Redesigning a minibinder against curlin, one swap at a time

The target was curlin from Pseudomonas, the protein subunit of curli, the amyloid fibers that help bacteria build biofilms.

Target sequence: MKTSTAALLCLLLLCSSAGVRADDLMENDDLGPGTDLGELPPPIGQHALIDQNGQANVALLQQNGQSLLGTIVQSGSNQEAYILQQGSDLMAMITQQGSGNSASITQNGSQNRAQISQNGNNNDASIDQAGTGLSSAVTQSGNGMSVSVKQYR

The binder was a 94-residue minibinder.

Starting design: SEEEESSSEMIRIFRRLLRRFLRRLREESGEREQLRFRYRGEEEEIEFGGPGAVLRNPNAGGNIAFVFNTNSPKEAKLFREFVQEFREARRRLQ

Co-folded model of the target and the binder:
Amino acid sequence: MKTSTAALLCLLLLCSSAGVRADDLMENDDLGPGTDLGELPPPIGQHALIDQNGQANVALLQQNGQSLLGTIVQSGSNQEAYILQQGSDLMAMITQQGSGNSASITQNGSQNRAQISQNGNNNDASIDQAGTGLSSAVTQSGNGMSVSVKQYR
Amino acid sequence: SEEEESSSEMIRIFRRLLRRFLRRLREESGEREQLRFRYRGEEEEIEFGGPGAVLRNPNAGGNIAFVFNTNSPKEAKLFREFVQEFREARRRLQ
């Protein structure tokens, strides 16, 4: 029996109200690699932001746990982004600009930070974190690049 | 035209796999709570009643966006399986 749906919706609305400030920071994030996820305060609740500008982009985001933030920003066409987070105090950010790029972040555990930034065409990046206090950032600028990062602790 | 047809086919596949995920989710929840899911696009609407997300530029131009927040590891596993199936289907069309 799940009776917390209204409470979770209230938290989302409250965070949206207080998050006008935080939402503005994330919305105004041009997706530059200068964003340091480690300097952000722990998220409150389960927050997801998807901002798509273009055609035929796919963004799927799943969160299970507490203090979770997932952000996907796509500009262009035929790009894929997937974020799967399970645990607590996790942050994941995917920023894509171009065409045909694919990015995936999977986090399990606590206090993990992952960021993928793709500029160009047909790039593929993945980050898989399992543990505590892990941090990874992938930046691809070009075409047809492929990177896979796996961190375990 | 080919790009538009391929995008429509992707949305059709997404909808089919999403309906299967929603059925499995209902079976896992034991039918104690009716979950309503919302997906916006192509004039169909499935409303998700759980915690949602801030979606900007929703589904105009054949984009697909879906957020699933849960506090159940079993529900999270079902969603991961759905994502894996969708990614495989998308790859096969390329």

The structures and rankings described here came out of prediction, not the bench. Whether any of these designs really binds is unknown.

The site centered on a stretch of target strand and loop from Gln46 to Gly65, with additional surface around Asn78 to Leu84 and at Ser104. The binder met it with two strands and two helices. Its Val54 to Arg56 strand paired with target Ala48 to Gln52, and its Ile64 to Thr70 strand paired with target residues from Asn57 onward. Binder Phe14, Phe79, Val83 and Phe86 supplied greasy helix contacts, while Arg56, Arg87 and Arg90 supplied charge and polarity. Each design below was compared with the current lead, which at first was the starting design.

1. The first swap was F86R, in the binder's second helix. It ranked far worse, so the starting design remained the current lead. Phe86 had rested against target Val58, a small hydrophobic residue. With arginine there, the prediction gave no trustworthy placement of the binder, so no replacement contact can be read. A likely reason is that a charged side chain is a poor substitute for an aromatic ring against a greasy neighbor.

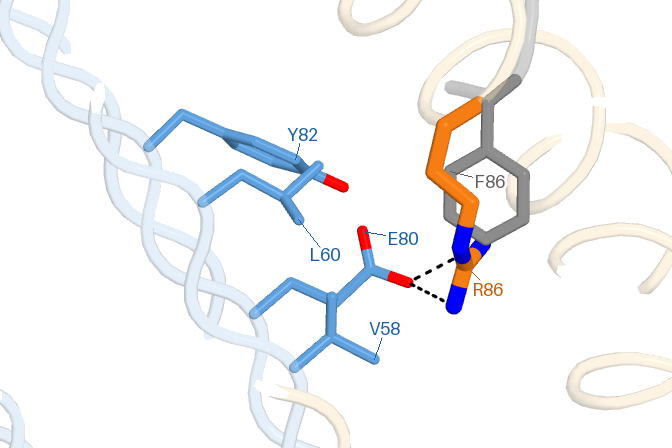
Close-up of F86R, with the old side chain gray, the new one orange, and target residues Val58, Leu60, Glu80 and Tyr82 blue. These views use one predicted model apiece and draw its polar contacts as dashes; the discussion ignores those that don't recur across predictions.

2. A76L enlarged a small side chain near the start of the second helix. The calculation disfavored it, and the lead did not change. Ala76 had sat against target Asn64; Leu76 leaned on Gln62 instead. Elsewhere, binder Arg56 picked up a contact with target Met26, but binder Thr70 lost its contact with Asn64. One plausible reading is that the bulkier leucine fit less well in a space that suited alanine.

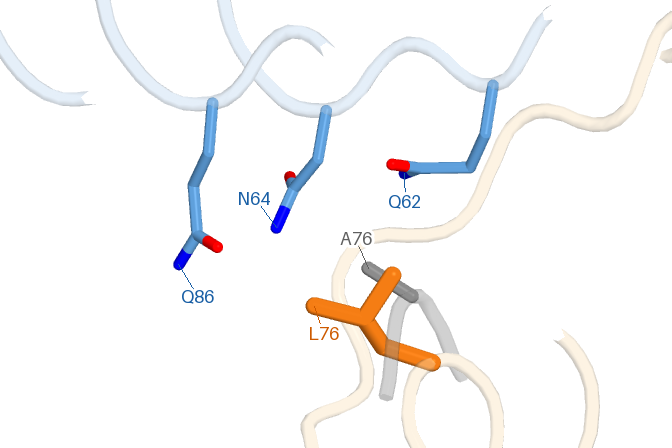
Close-up of A76L, with target residues Gln62, Asn64 and Gln86 drawn.

3. Two swaps came together here: F14M in the first helix and R56A in the strand that pairs with the target. The pair underperformed the current lead in silico by a wide margin and was not kept. Phe14 had covered target Leu60. Arg56 had formed a salt bridge with target Asp23, lain against Asp51, and paired through its backbone with Ile50 and Gln52. Alanine cannot supply arginine's charge, which may have contributed, but the new complex was not predicted reliably and the two effects cannot be separated.

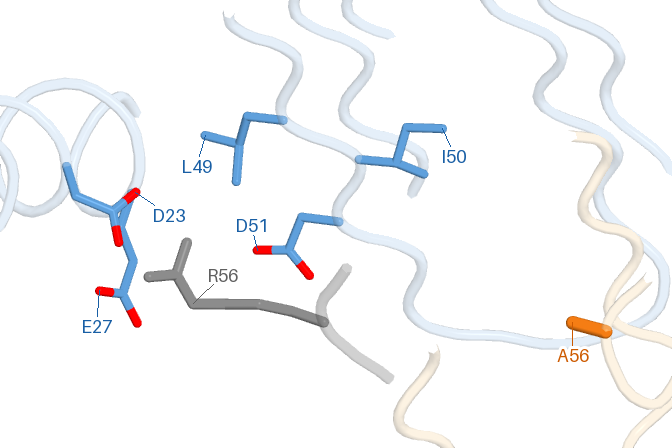
Close-up of R56A, laid onto the earlier design's pose, with target residues Asp23, Glu27, Leu49, Ile50 and Asp51 drawn.

4. G62S and N63W changed neighboring positions in the loop between the binder's two interface strands. Together they were computed to be strongly unfavorable, and the lead stood. Gly62 had made only slight contact with target Ala56 and Asn57. Asn63 had done much more: its side chain hydrogen-bonded to the backbone of Gly54, Ala56 and Asn57 and to the Asn57 side chain, and it nestled against Gln52 and Gln55. Tryptophan is far larger and cannot reproduce asparagine's amide hydrogen bonds, a probable factor, though the serine may have mattered too. The model offered no dependable pose to settle it.

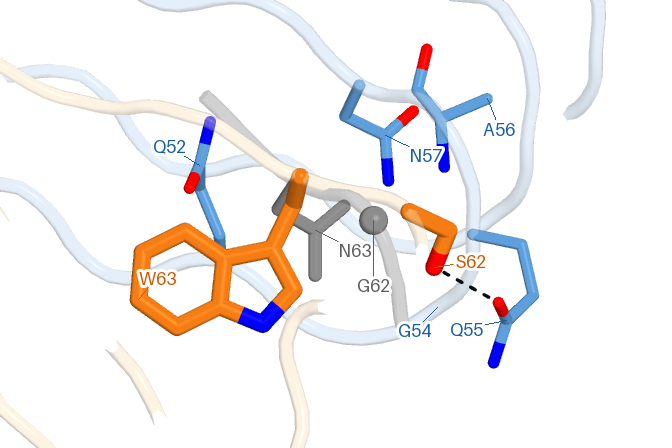
Close-up of N63W and G62S, with target residues Gln52, Gly54, Gln55, Ala56 and Asn57 drawn.

5. V67F, in the second interface strand, was paired with S72T in the loop after it. The combination ranked worse and was set aside. Val67 had touched target Ala48, Ile50 and Leu61. Phe67 kept Ala48 and Leu61 but exchanged Ile50 for the polar Gln63. Residue 72 grazed Asn64 before and after, and binder Asn69 gained a hydrogen bond to Gln46. The larger ring may have suited this hydrophobic patch less well, although the double change leaves some doubt.

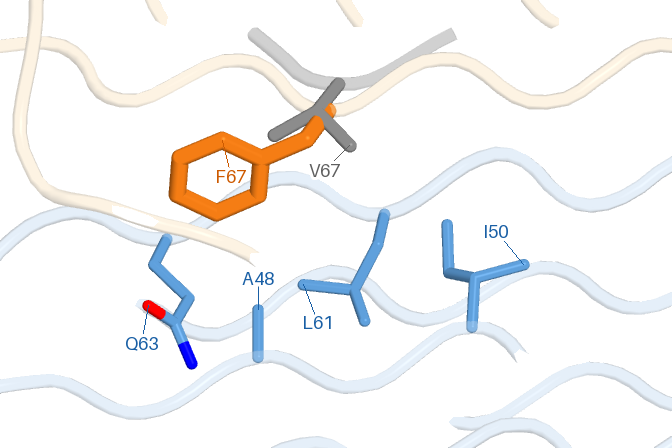
Close-up of V67F, with target residues Ala48, Ile50, Leu61 and Gln63 drawn.

6. R56S returned to the strand position changed in the third design, this time alone. It was a predicted loss, and the starting design stayed in front. The salt bridge to target Asp23 disappeared, as did the strand pairing with Ile50 and Gln52. The binder also shifted, and neighboring Val54 lost its backbone hydrogen bonds to Ala48 and Ile50 and its contact with Leu49. Serine is short and uncharged, so it could not replace arginine's attraction to the acidic residues here, which probably weakened the modelled interface.

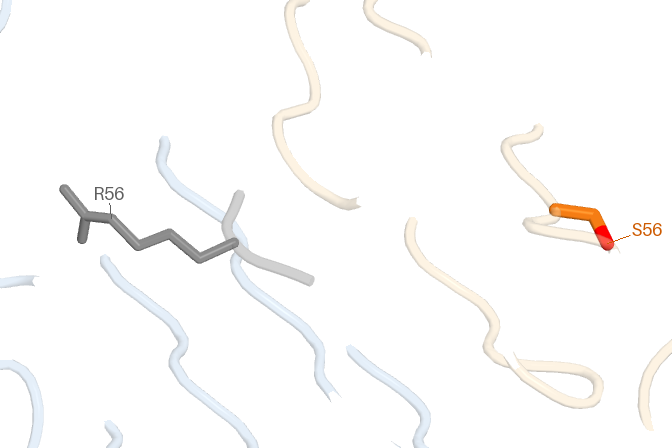
Close-up of R56S, with the old binder laid onto the new pose; no target residue is close enough to be drawn.

7. R87D reversed the charge at a position in the second helix. The predicted loss was large, and the swap was not carried forward. Arg87 had lain along target Tyr82 and hydrogen-bonded to Ser104. Asp87 did neither, and it sat near Glu80, another negative charge. Repulsion between the two is the likely problem. Binder Arg90 also lost its hydrogen bond to target Asn78, while a new one from the Asn71 side chain to the Gly65 backbone evidently did not compensate.

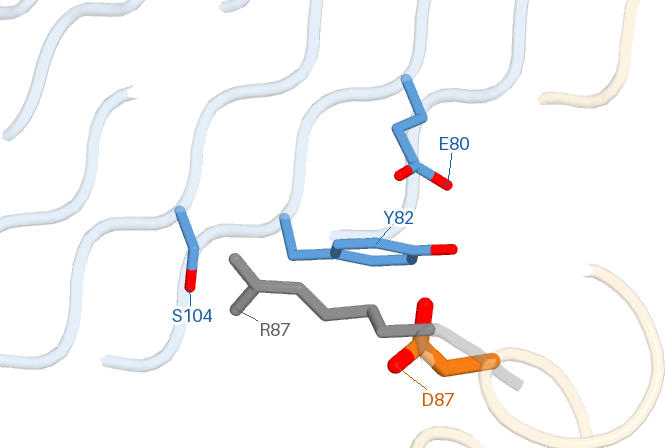
Close-up of R87D, with target residues Glu80, Tyr82 and Ser104 drawn.

8. G50K, in a loop away from the target, was joined by V67W in the second interface strand. This design also ranked worse, leaving the lead as it was. Neither glycine nor lysine at position 50 made a steady contact. Trp67 held on to target Ala48 and Leu61 but lost Ile50, as Phe67 had. The pose moved, and Arg56 formed a salt bridge with Asp51. Excess bulk at position 67 is again a reasonable suspicion, but the lysine's share is unknown.

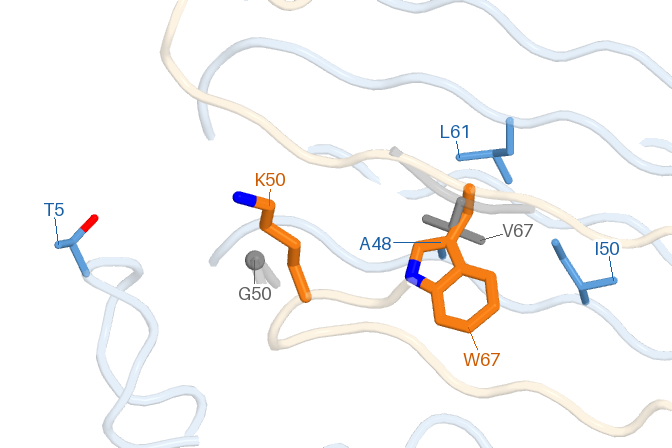
Close-up of V67W and G50K, with target residues Thr5, Ala48, Ile50 and Leu61 drawn.

9. I64L, at the start of the second interface strand, came with N71L in the loop at its far end. The calculation strongly disfavored the pair, and neither swap was kept. Ile64 had pressed against target Val58 while its backbone hydrogen-bonded with Gln52, Asn57 and Ala59. Asn71 had only brushed Asn64. No reliable placement emerged for the new design, so the contacts do not explain the drop, nor do they show which leucine was responsible.

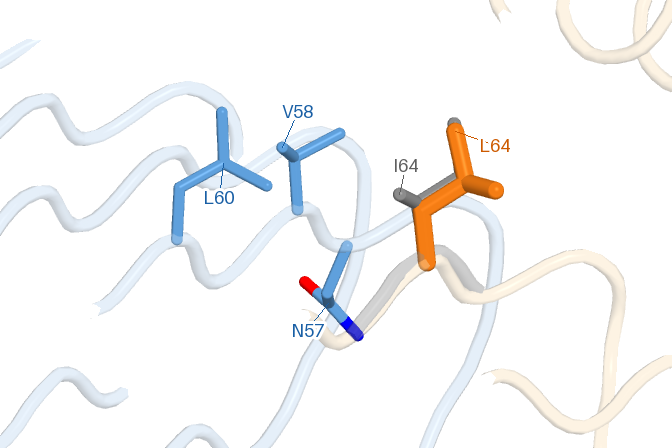
Close-up of I64L, with target residues Asn57, Val58 and Leu60 drawn.

10. N69Q lengthened an amide side chain near the end of the second interface strand. It outperformed the starting design in silico and became the current lead. Asn69 had made only light contact with target Gln46 and Gln63. Gln69 lay against Gln46, and its side chain hydrogen-bonded to the Gln46 backbone and to Gln63. Thr70 added backbone pairing with Gly65, although Arg90 lost its hydrogen bond to Asn78. The simplest inference is that the longer side chain kept the amide while reaching polar partners that asparagine had barely met.

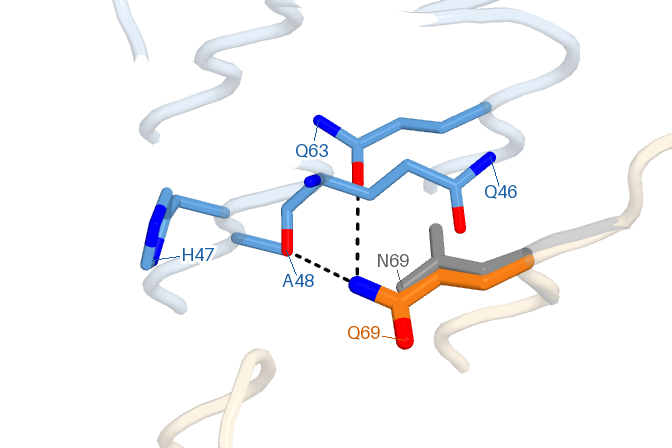
Close-up of N69Q, with target residues Gln46, His47, Ala48 and Gln63 drawn.

11. L55V trimmed a side chain in the first interface strand of the new lead. It ranked about level, so the lead was retained. Leu55 had rested on target Ile50, and Val55 did the same. Both side chains are hydrophobic, which probably explains why the loss of a little bulk made no clear difference.

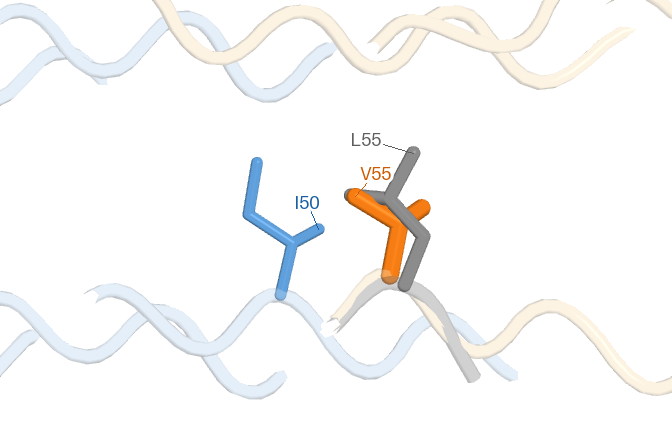
Close-up of L55V, with the old binder laid onto the new pose and target residue Ile50 drawn.

12. F66L and V67I altered adjacent residues in the second interface strand. The pair was computed to be favorable and replaced the N69Q design as the current lead. Residue 66 kept its backbone pairing with target Ala59 and Leu61. Ile67 stayed on Ala48 and Ile50 but no longer touched Leu61, while Val83 in the helix gained a contact with Leu60. Isoleucine adds modest aliphatic bulk without an aromatic ring, which may suit this patch, but the gain belongs to the pair and cannot be assigned to either swap.

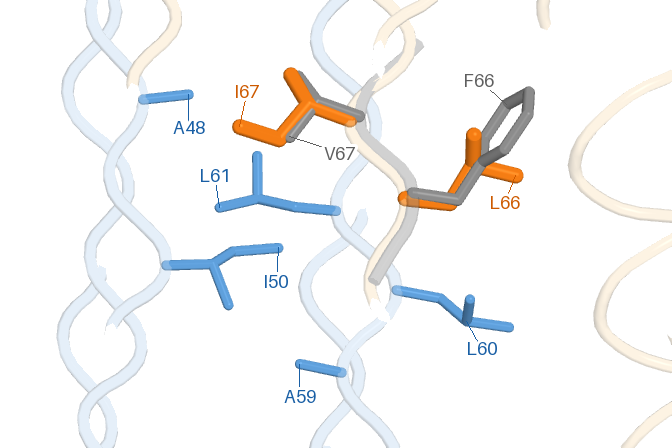
Close-up of F66L and V67I, with the old binder laid onto the new pose and target residues Ala48, Ile50, Ala59, Leu60 and Leu61 drawn.

13. M10L, in the first helix, was combined with a second try of L55V. The result was a near tie, and the lead kept its place. Met10 had no steady contact, and Leu10 only grazed target Val58. Val55 met Ile50 more lightly than Leu55 had. Since every one of these side chains is hydrophobic, little change in character was introduced.

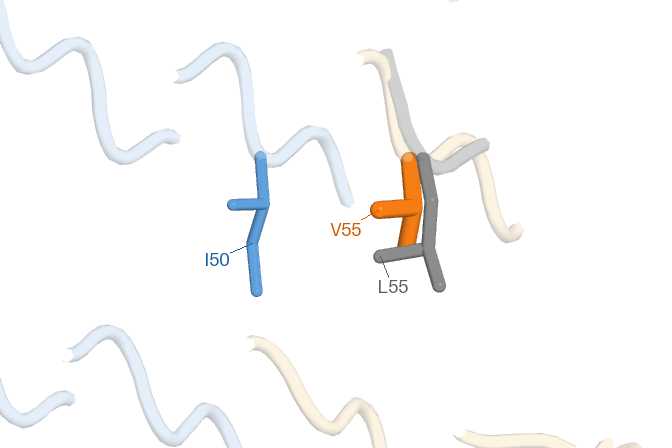
Close-up of L55V, with the old binder laid onto the new pose and target residue Ile50 drawn.

14. R80M and F86Y both fell in the second helix. The design was scarcely distinguishable from the current lead and was not adopted. Met80 covered target Leu84 much as Arg80 had. Tyr86 stayed against Val58 but gave up Leu60, while the backbone of Ala76 gained a hydrogen bond to Gln62. Tyrosine retains the aromatic ring that arginine lacked at this position, a likely reason it was tolerated.

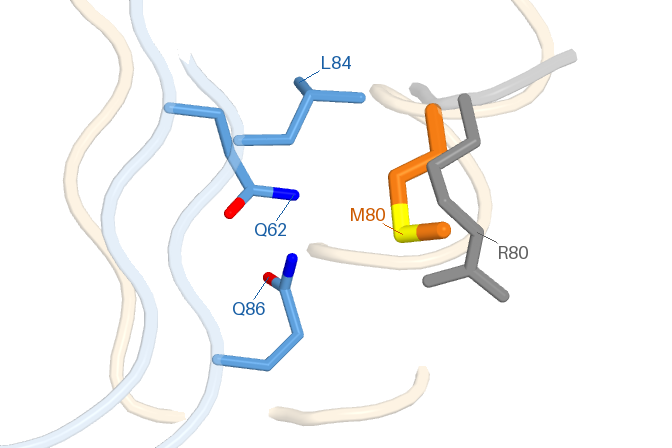
Close-up of R80M, with target residues Gln62, Leu84 and Gln86 drawn.

15. G61E, in the loop between the interface strands, accompanied L66M in the strand that follows. The calculation found no meaningful difference, so the lead was unchanged. Residue 61 kept its backbone pairing with target Ala56, and residue 66 kept its pairing with Ala59 and Leu61. Because those bonds come from the backbone, they could survive a change of side chain.

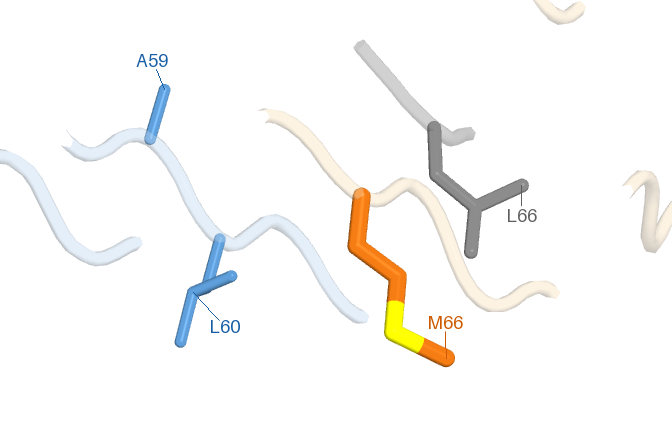
Close-up of L66M, with target residues Ala59 and Leu60 drawn.

The best design overall was the one carrying N69Q, F66L and V67I, and it ranked far better than the starting design.

Final design: SEEEESSSEMIRIFRRLLRRFLRRLREESGEREQLRFRYRGEEEEIEFGGPGAVLRNPNAGGNIALIFQTNSPKEAKLFREFVQEFREARRRLQ

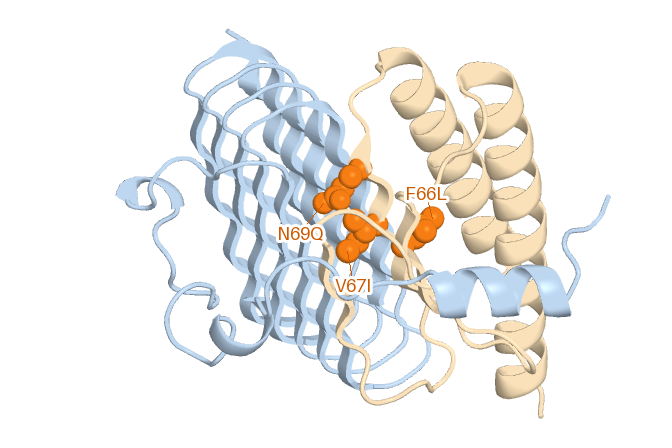
The whole final complex, with the target pale blue, the binder pale orange, and the side chains that differ from the start shown as orange spheres.

What this target wants from a binder, as far as the predictions go, is two well-paired strands backed by a greasy helix face. In the first strand, they favor arginine at position 56, near target Asp23 and Asp51; serine alone ranked worse there, and alanine failed in company with F14M. Position 55 needs only a hydrophobic side chain against Ile50, and leucine and valine served about equally.

In the second strand, glutamine at 69 is the clearest gain, because it was tested alone and met both Gln46 and Gln63. At 67, the predictions lean toward a mid-sized aliphatic side chain over Ala48 and Ile50 and away from phenylalanine or tryptophan, though each was tested with a partner swap. Leucine and methionine both look acceptable at 66. Asn63 and Ile64 are best left alone until their swaps are tested singly.

On the second helix, position 86 calls for an aromatic ring against Val58, not a charge. Alanine is preferred to leucine at 76. Position 87 should not be acidic, since Glu80 is close by; Arg90, which forms a salt bridge with that same glutamate, was never varied. Above all, the predictions favor matching greasy with greasy, placing positive charge near the target's acids, and avoiding bulk where a small side chain already fits.